The starting design is an antibody Fv that sits across a loop and the neighbouring helix of its target, a Roadblock/LAMTOR2 domain-containing protein. All the structures and binding effects described here are computed, and none is measured.

Target: MAQVTSIANEEIETLLSRLQTKQTVQSVLVLERQTGSIIRSSGSIASRSNEDLVTEYAGMVWNFLKSAEDLVNGMNEDDALKLLRVRTKMHELCIVPDPKFLLIVIHDTPQA

Starting design: VH: QITLKESGPTLVKPTQTLTLTCTFSGFSSSFLFVKLSWIRQPPGKALEWLASIGYKNRQGYNPSLKSRLTVTKDTSKNQVVLTMTNMDPVDTATYYCARQLNNAFDYWGQGTLVTVSS VL: DIQMTQSPSSLSTSVGDRVTITCRASQDISIYLAWYQQKPGKAPKLLIQQATKLQSGVASRFSGSGSGTDFTFTISSLQPEDVATYFCQQTDTWPLTFGQGTKLEIK

Backbone model:
Amino acid sequence: MAQVTSIANEEIETLLSRLQTKQTVQSVLVLERQTGSIIRSSGSIASRSNEDLVTEYAGMVWNFLKSAEDLVNGMNEDDALKLLRVRTKMHELCIVPDPKFLLIVIHDTPQA
Amino acid sequence: QITLKESGPTLVKPTQTLTLTCTFSGFSSSFLFVKLSWIRQPPGKALEWLASIGYKNRQGYNPSLKSRLTVTKDTSKNQVVLTMTNMDPVDTATYYCARQLNNAFDYWGQGTLVTVSS
Amino acid sequence: DIQMTQSPSSLSTSVGDRVTITCRASQDISIYLAWYQQKPGKAPKLLIQQATKLQSGVASRFSGSGSGTDFTFTISSLQPEDVATYFCQQTDTWPLTFGQGTKLEIK
């Protein structure tokens, strides 16, 4: 149990390190899959004064993910949601579910 | 194009209430991490953050001035209004409206000098 | 409140010189520091946020470094148009606070 938790933290740190090198990545959130609790946050939104806003944002993404998973599972119970991309006027969210974590990447809107 | 412009009186008597309006365009004030902020700069001195207003009209105030400040937002008019009560000559400064994105100020209005006569 | 202390308070150097300005926070602010340029009679212009990230349209001769409490702003080769006052700002906690500024002049 402790060994498995330590390995999961290393995976998160490796992933965050790789994402932080990309110029277009604004912010990253990592949520615990079962509870939606924030495990890690980094980038422009991760300052201490933004904690309440980040928590609210994470909650909105969490609720949206639940609906998207229901759609995928409802169409085929053996299927699994692998990726959500939400492009807005201001940026793009890339939401990657994993059995243990939920990865949320906020990055620049790709050029059309 | 993102623009912000301050308007209001340039001369105020001590004890009066200052009301400044910021009219902005080119961005949404409803984005969770964007705020509209008021910052002042006394002549020859450092910038001082006064107040911010953002998503769902959530307000932030400089604690040293909180009792004197009110910030409101009218999204339909793209306006933010600062009210500061009990003005004093030490409040003489250039007052700026700025866009706050993740606590940095990436776009500023030209500023308006407000003089408080003794 | 987090106090931001800049040094030097003023600096006079030659075109082409490397300029270094430092900013110290009274508490650990991680990477949450911004740098601004302000020319006389004008509003500040954001140059750098998150200590090192250059804003779009800002010349590559400007750079920032540091984390925690000690931060450095550098102009690699001073140009005439860089005459201004430069400010740091912590973006980590409320209230948001600014350094007193460094006035940069050309000899």

Numbering runs sequentially along each chain. The light chain and CDR-H3 meet the target loop, G43 to N50. Heavy-chain L32 and F33 lie against the target helix around L53 and Y57, while heavy-chain K56 and R58 pair with target E56.

## Heavy-chain R58E/light-chain D92Q

Both original residues form salt bridges: heavy-chain R58 with target E56, and light-chain D92 with target R48. The predicted binding outlook is likely negative, so the starting design remains the current lead.

The variant cannot be placed reliably on the target. Putting an acid near E56 or removing R48's charged partner could each hurt, but the effects cannot be separated.

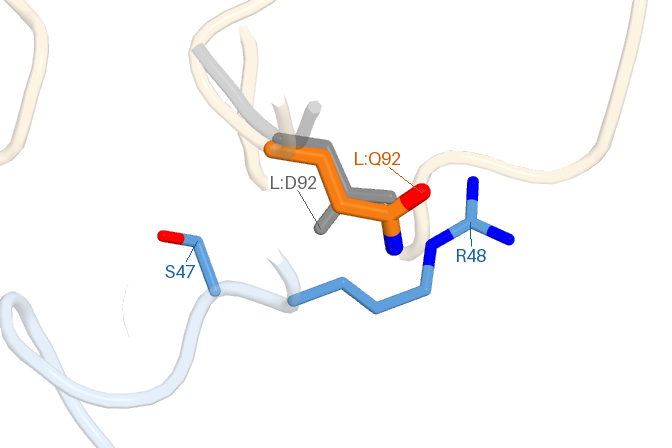
Light-chain D92Q, laid onto the earlier design's pose near target S47 and R48, with the old side chain gray, the new one orange and target residues blue. Only one of the repeated predictions is pictured each time, with dashes for its possible hydrogen bonds; some don't hold up in repeat predictions, and the text doesn't count them.

## Heavy-chain R58K

This edit keeps the positive charge of R58, which touches target L53 as well as E56. In summary, the prediction is a neutral change, and the current lead stands.

Lysine makes no consistent target contact, suggesting that the arginine's contacts contribute little.

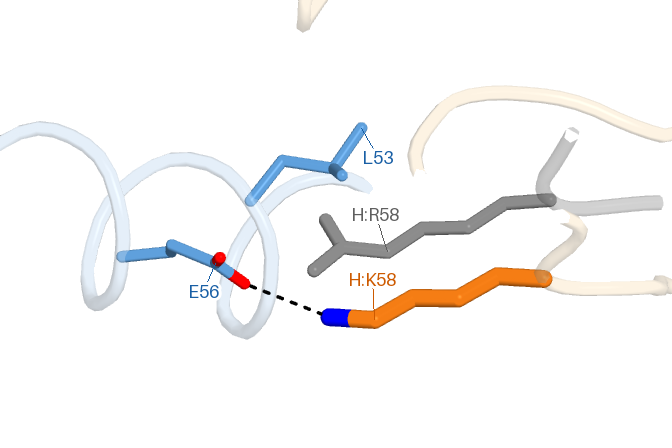
Heavy-chain R58K beside target L53 and E56.

## Heavy-chain N102E

N102, in CDR-H3, hydrogen-bonds to target S44 and rests against S44 and I45. With glutamate here, the model expects binding to rise, and the edit is carried forward.

Glutamate keeps those contacts. New hydrogen bonds join heavy-chain N103 to target N50 and the light-chain T91 backbone to target S49, while light-chain T93 loses its packing against target R48. The extra methylene may help the loops settle together.

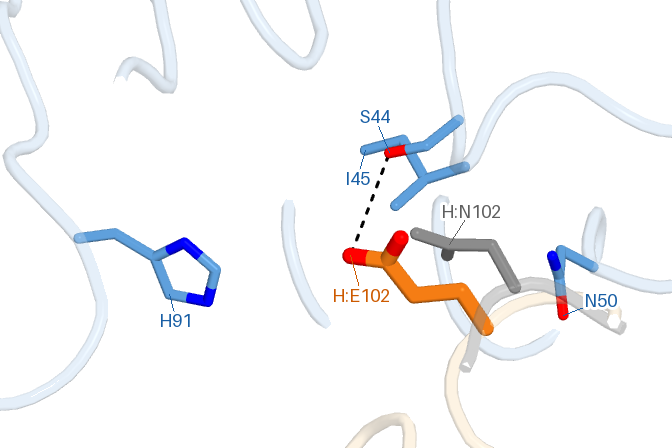
Heavy-chain N102E with target S44, I45, N50 and H91.

## Light-chain Q50N

Q50 lies against target S44 and hydrogen-bonds to its backbone. The shorter Q50N variant is predicted to bind about as well as the current lead, and is not kept.

Asparagine still touches S44 but loses the hydrogen bond, which therefore seems dispensable.

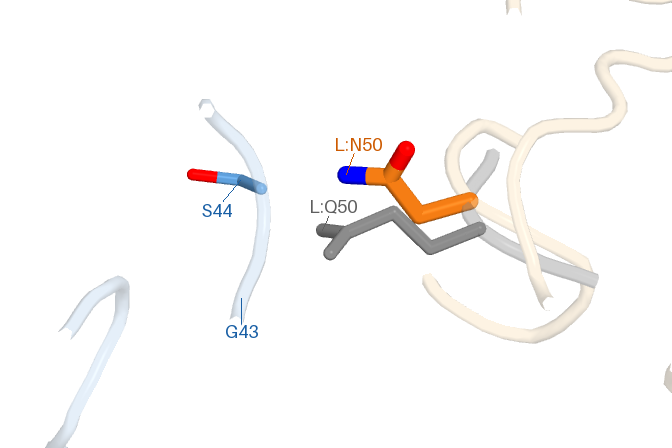
Light-chain Q50N beside target G43 and S44.

## Heavy-chain E102S/light-chain Y32V

Heavy-chain E102 contacts target S44 and I45. Light-chain Y32 covers target A46 and S47 and hydrogen-bonds to the G43 backbone. Honestly, this variant looks like a step backward in the model.

Serine only grazes target S44 and N50, and valine reaches only S47. Two smaller side chains probably leave the loop poorly covered, despite new contacts elsewhere.

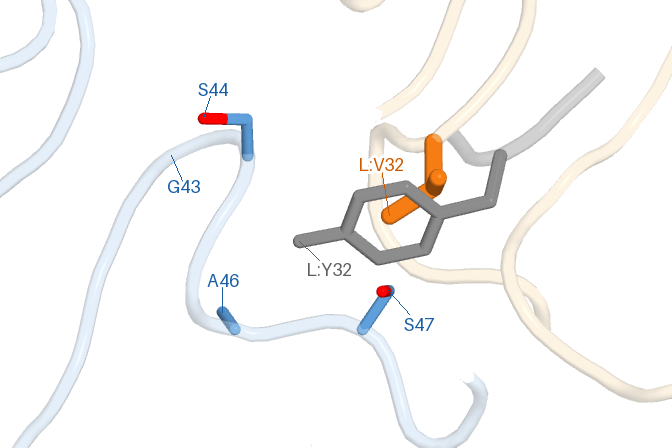
Light-chain Y32V with target G43, S44, A46 and S47.

## Heavy-chain Y55G/light-chain W94Y

Heavy-chain Y55 leans on target E56 and M60, while light-chain W94 touches target S49 and hydrogen-bonds to its backbone. The computed binding outlook is strongly negative.

No dependable pose emerges. Removing one aromatic ring and shrinking another plausibly costs packing, though either edit could dominate.

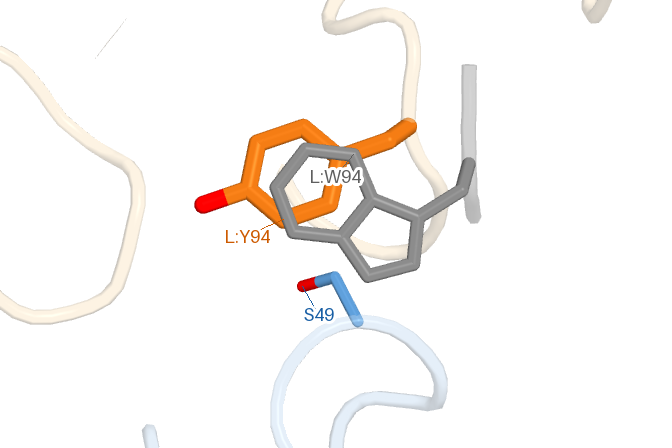
Light-chain W94Y beside target S49.

## Heavy-chain L32N

L32 rests against E56 and Y57 on the target helix, and asparagine is a polar replacement of similar size. In short, the prediction is a large setback.

The model finds no convincing placement. A likely reason is that the amide must shed water to occupy a spot better suited to hydrocarbon.

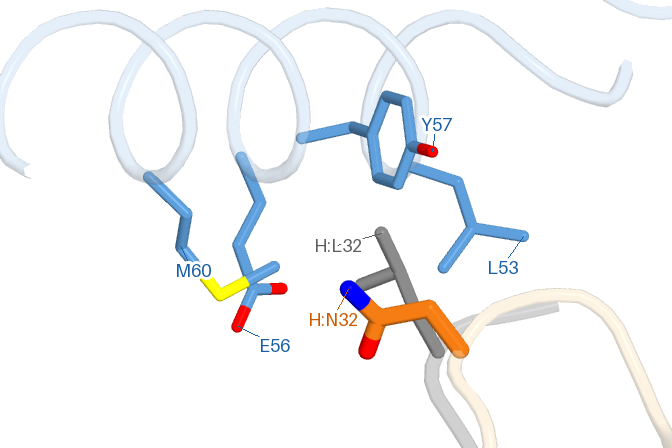
Heavy-chain L32N with target L53, E56, Y57 and M60.

## Heavy-chain L32Y

The same leucine, beside target E56 and Y57, now becomes tyrosine. The model expects binding to fall sharply.

Again the pose is uncertain. The ring may be too bulky, and both replacements so far add a polar group to a nonpolar position.

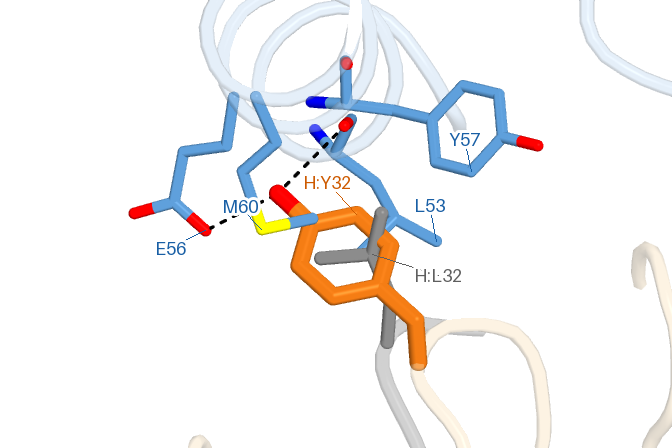
Heavy-chain L32Y with target L53, E56, Y57 and M60.

## Heavy-chain L32I/light-chain T93L

Here the leucine touching target E56 and Y57 changes along with light-chain T93, which hydrogen-bonds to target R48. The variant is predicted to bind more avidly than the current lead, and both edits are carried forward.

Heavy-chain I32 nestles against target L53 and Y57, and light-chain L93 lies along target R48. Heavy-chain Y55 loses contact with target M60. Better nonpolar fit may explain the gain, but neither edit can claim it alone.

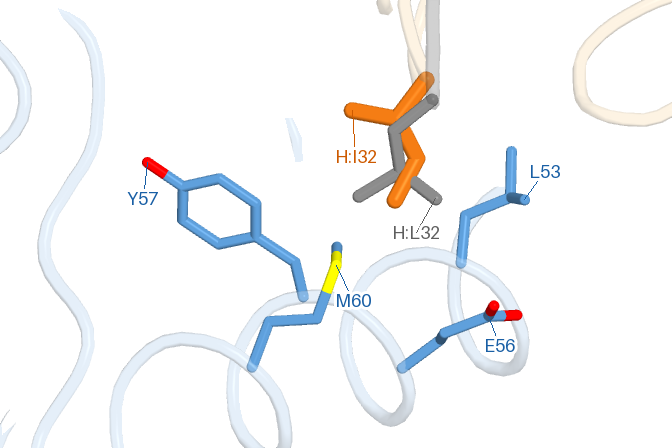
Heavy-chain L32I with target L53, E56, Y57 and M60.

## Heavy-chain N103Y

In the current lead, N103 only brushes target S44 and S47. Frankly, the tyrosine variant looks like a big step backward in the prediction.

It has no reliable pose. Light contact need not mean spare room, and the ring may crowd the target loop.

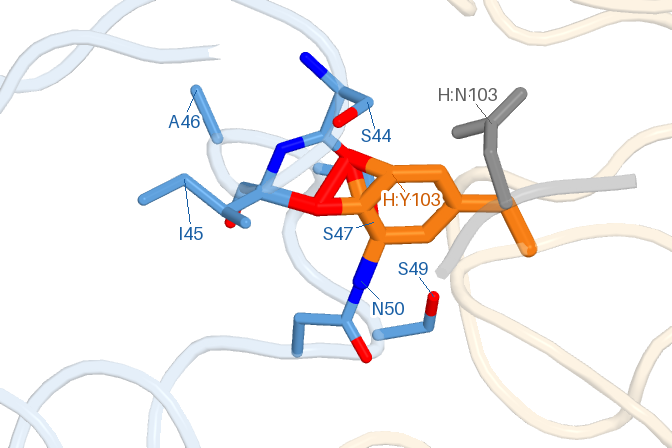
Heavy-chain N103Y with target S44 through S47, S49 and N50.

## Heavy-chain E102T

E102 touches target S44 and I45, hydrogen-bonds to S44, and bonds through its own backbone to target N50. The predicted outlook for threonine is likely neutral, so glutamate stays.

Threonine retains everything but the S44 hydrogen bond, and heavy-chain N103 gains one to that serine's backbone. Negative charge appears unnecessary here.

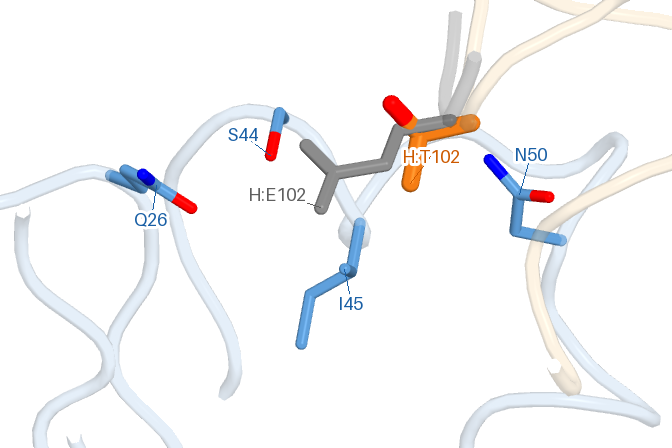
Heavy-chain E102T with target Q26, S44, I45 and N50.

## Heavy-chain E102D

This edit removes one methylene from the glutamate contacting target S44, I45 and N50. Overall, the computed result is a major setback.

Aspartate holds on to S44 but loses I45 and the backbone bond to N50. Since threonine is tolerated, length alone is an unlikely explanation. The position seems to prefer some hydrocarbon where aspartate, like the original asparagine, puts a polar group.

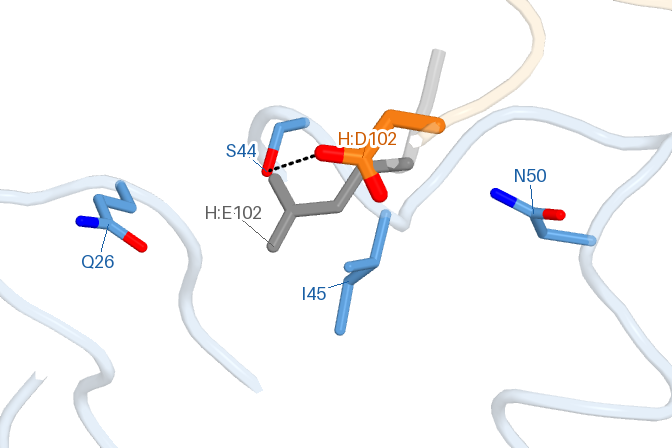
Heavy-chain E102D with target Q26, S44, I45 and N50.

## Heavy-chain F33L

F33 spans the target's loop and helix, touching I45, L53, V54 and Y57. With leucine, the model expects binding to drop steeply.

Only the I45 contact survives, and heavy-chain E102 loses its own contact with that residue. Leucine is hydrophobic too, but apparently lacks the breadth to reach the helix.

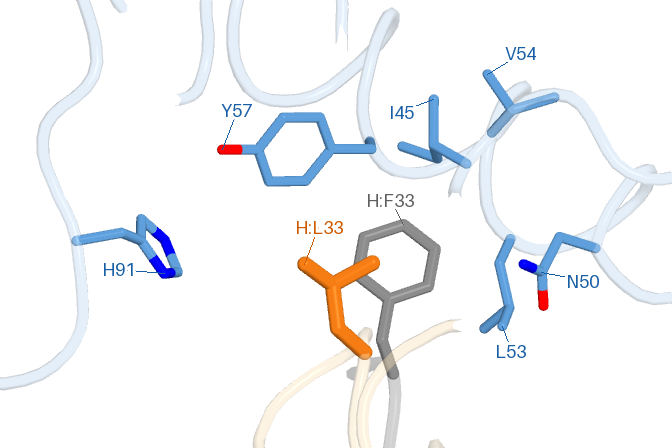
Heavy-chain F33L with target I45, N50, L53, V54, Y57 and H91.

## Heavy-chain N103Y/light-chain Q27K

Heavy-chain N103 skims target S44 and S47, and light-chain Q27 just reaches target R48. This variant is predicted to bind far less avidly than the current lead.

No trustworthy pose results. N103Y fares similarly alone, so it could account for the loss, leaving the lysine's effect unknown.

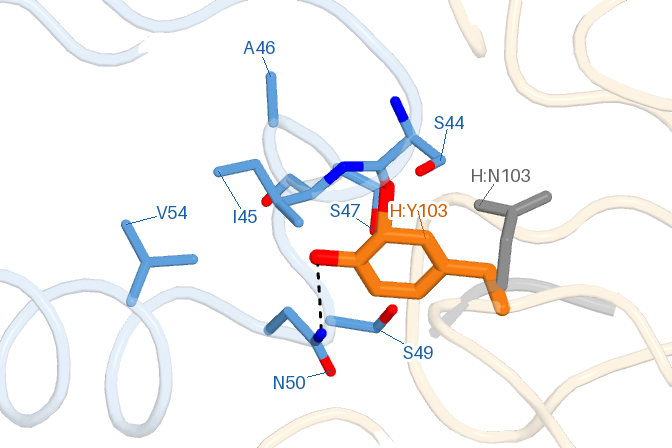
Heavy-chain N103Y with target S44 through S47, S49, N50 and V54.

## Heavy-chain E102I

A purely nonpolar side chain replaces the glutamate at target S44, I45 and N50. Honestly, the modelled change looks like a wash, and the current lead stands.

Isoleucine keeps the packing and the backbone bond to N50, supporting the idea that these matter more than charge. Elsewhere, new hydrogen bonds to the target loop may offset heavy-chain F33 losing touch with target I45 and V54.

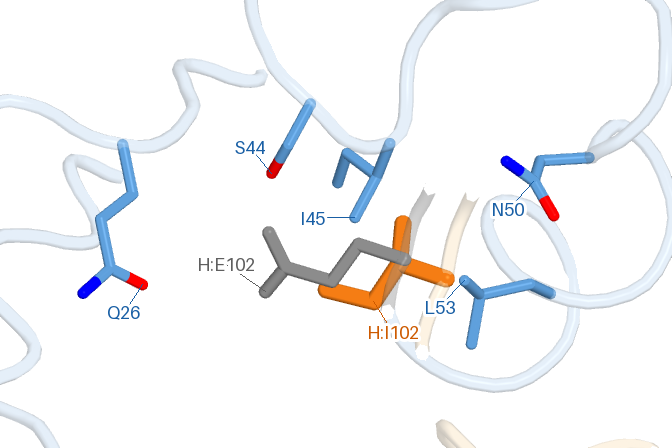
Heavy-chain E102I with target Q26, S44, I45, N50 and L53.

## Heavy-chain F31Y

F31 rests against target M90 in the current lead, and this edit adds a hydroxyl to its ring. The predicted binding outlook is likely positive, and the edit is carried forward.

Tyrosine only grazes target H91, so the contacts do not explain the gain.

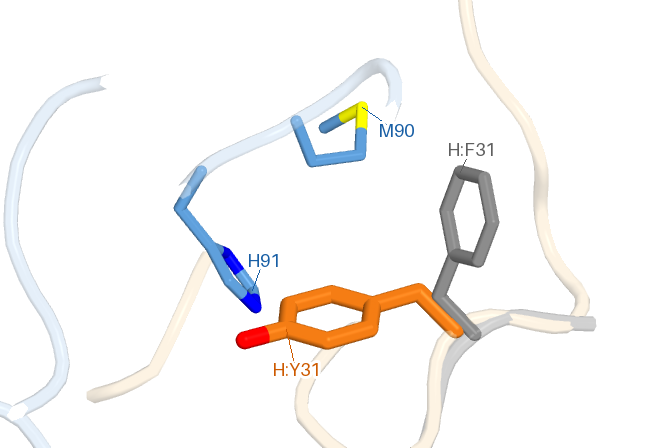
Heavy-chain F31Y beside target M90 and H91.

## Light-chain Y32M

Y32 covers target A46 and S47 and hydrogen-bonds to the G43 backbone. In sum, methionine is predicted to be a large setback.

It preserves the packing but loses the bond, and the binder's hydrogen bonds to target S49 and N50 shift. Tyrosine's rigid ring and hydroxyl probably help anchor the loop, consistent with the earlier variant containing Y32V.

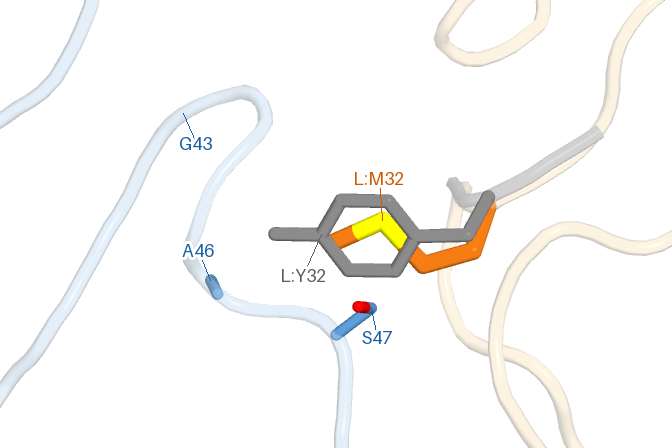
Light-chain Y32M with target G43, A46 and S47.

## What this target wants

The best design carries heavy-chain F31Y/L32I/N102E and light-chain T93L. It is predicted to bind far better than the start, with moderate confidence in the modelled interface.

Final design: VH: QITLKESGPTLVKPTQTLTLTCTFSGFSSSYIFVKLSWIRQPPGKALEWLASIGYKNRQGYNPSLKSRLTVTKDTSKNQVVLTMTNMDPVDTATYYCARQLENAFDYWGQGTLVTVSS VL: DIQMTQSPSSLSTSVGDRVTITCRASQDISIYLAWYQQKPGKAPKLLIQQATKLQSGVASRFSGSGSGTDFTFTISSLQPEDVATYFCQQTDLWPLTFGQGTKLEIK

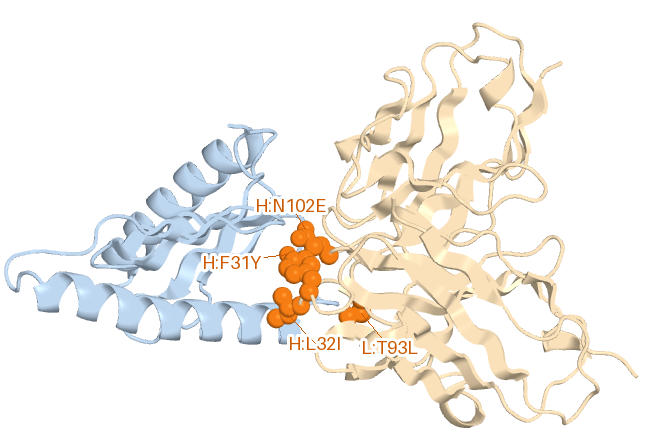
The whole final complex, with the target pale blue, the binder pale orange and side chains that differ from the start as orange spheres.

At the target helix, the predictions favor a broad aromatic ring at heavy-chain 33 and a medium, branched hydrocarbon at heavy-chain 32. Tyrosine is preferred to phenylalanine at heavy-chain 31, for unclear reasons. Heavy-chain K56 and R58 complement target E56, although the arginine's salt bridge seems optional.

Along the target loop, they favor tyrosine at light-chain 32 and glutamate, threonine or isoleucine at heavy-chain 102, packed against target S44 and I45. Light-chain D92, L93 and W94 supply charge, hydrogen bonds and packing around target R48 and S49, though none is tested alone.

The predictions argue against asparagine or tyrosine at heavy-chain 32, leucine at 33, aspartate at 102 and a bulky ring at 103. They also disfavor giving up light-chain Y32, shrinking heavy-chain Y55 and light-chain W94 together, or disrupting the charges of heavy-chain R58 and light-chain D92 at once.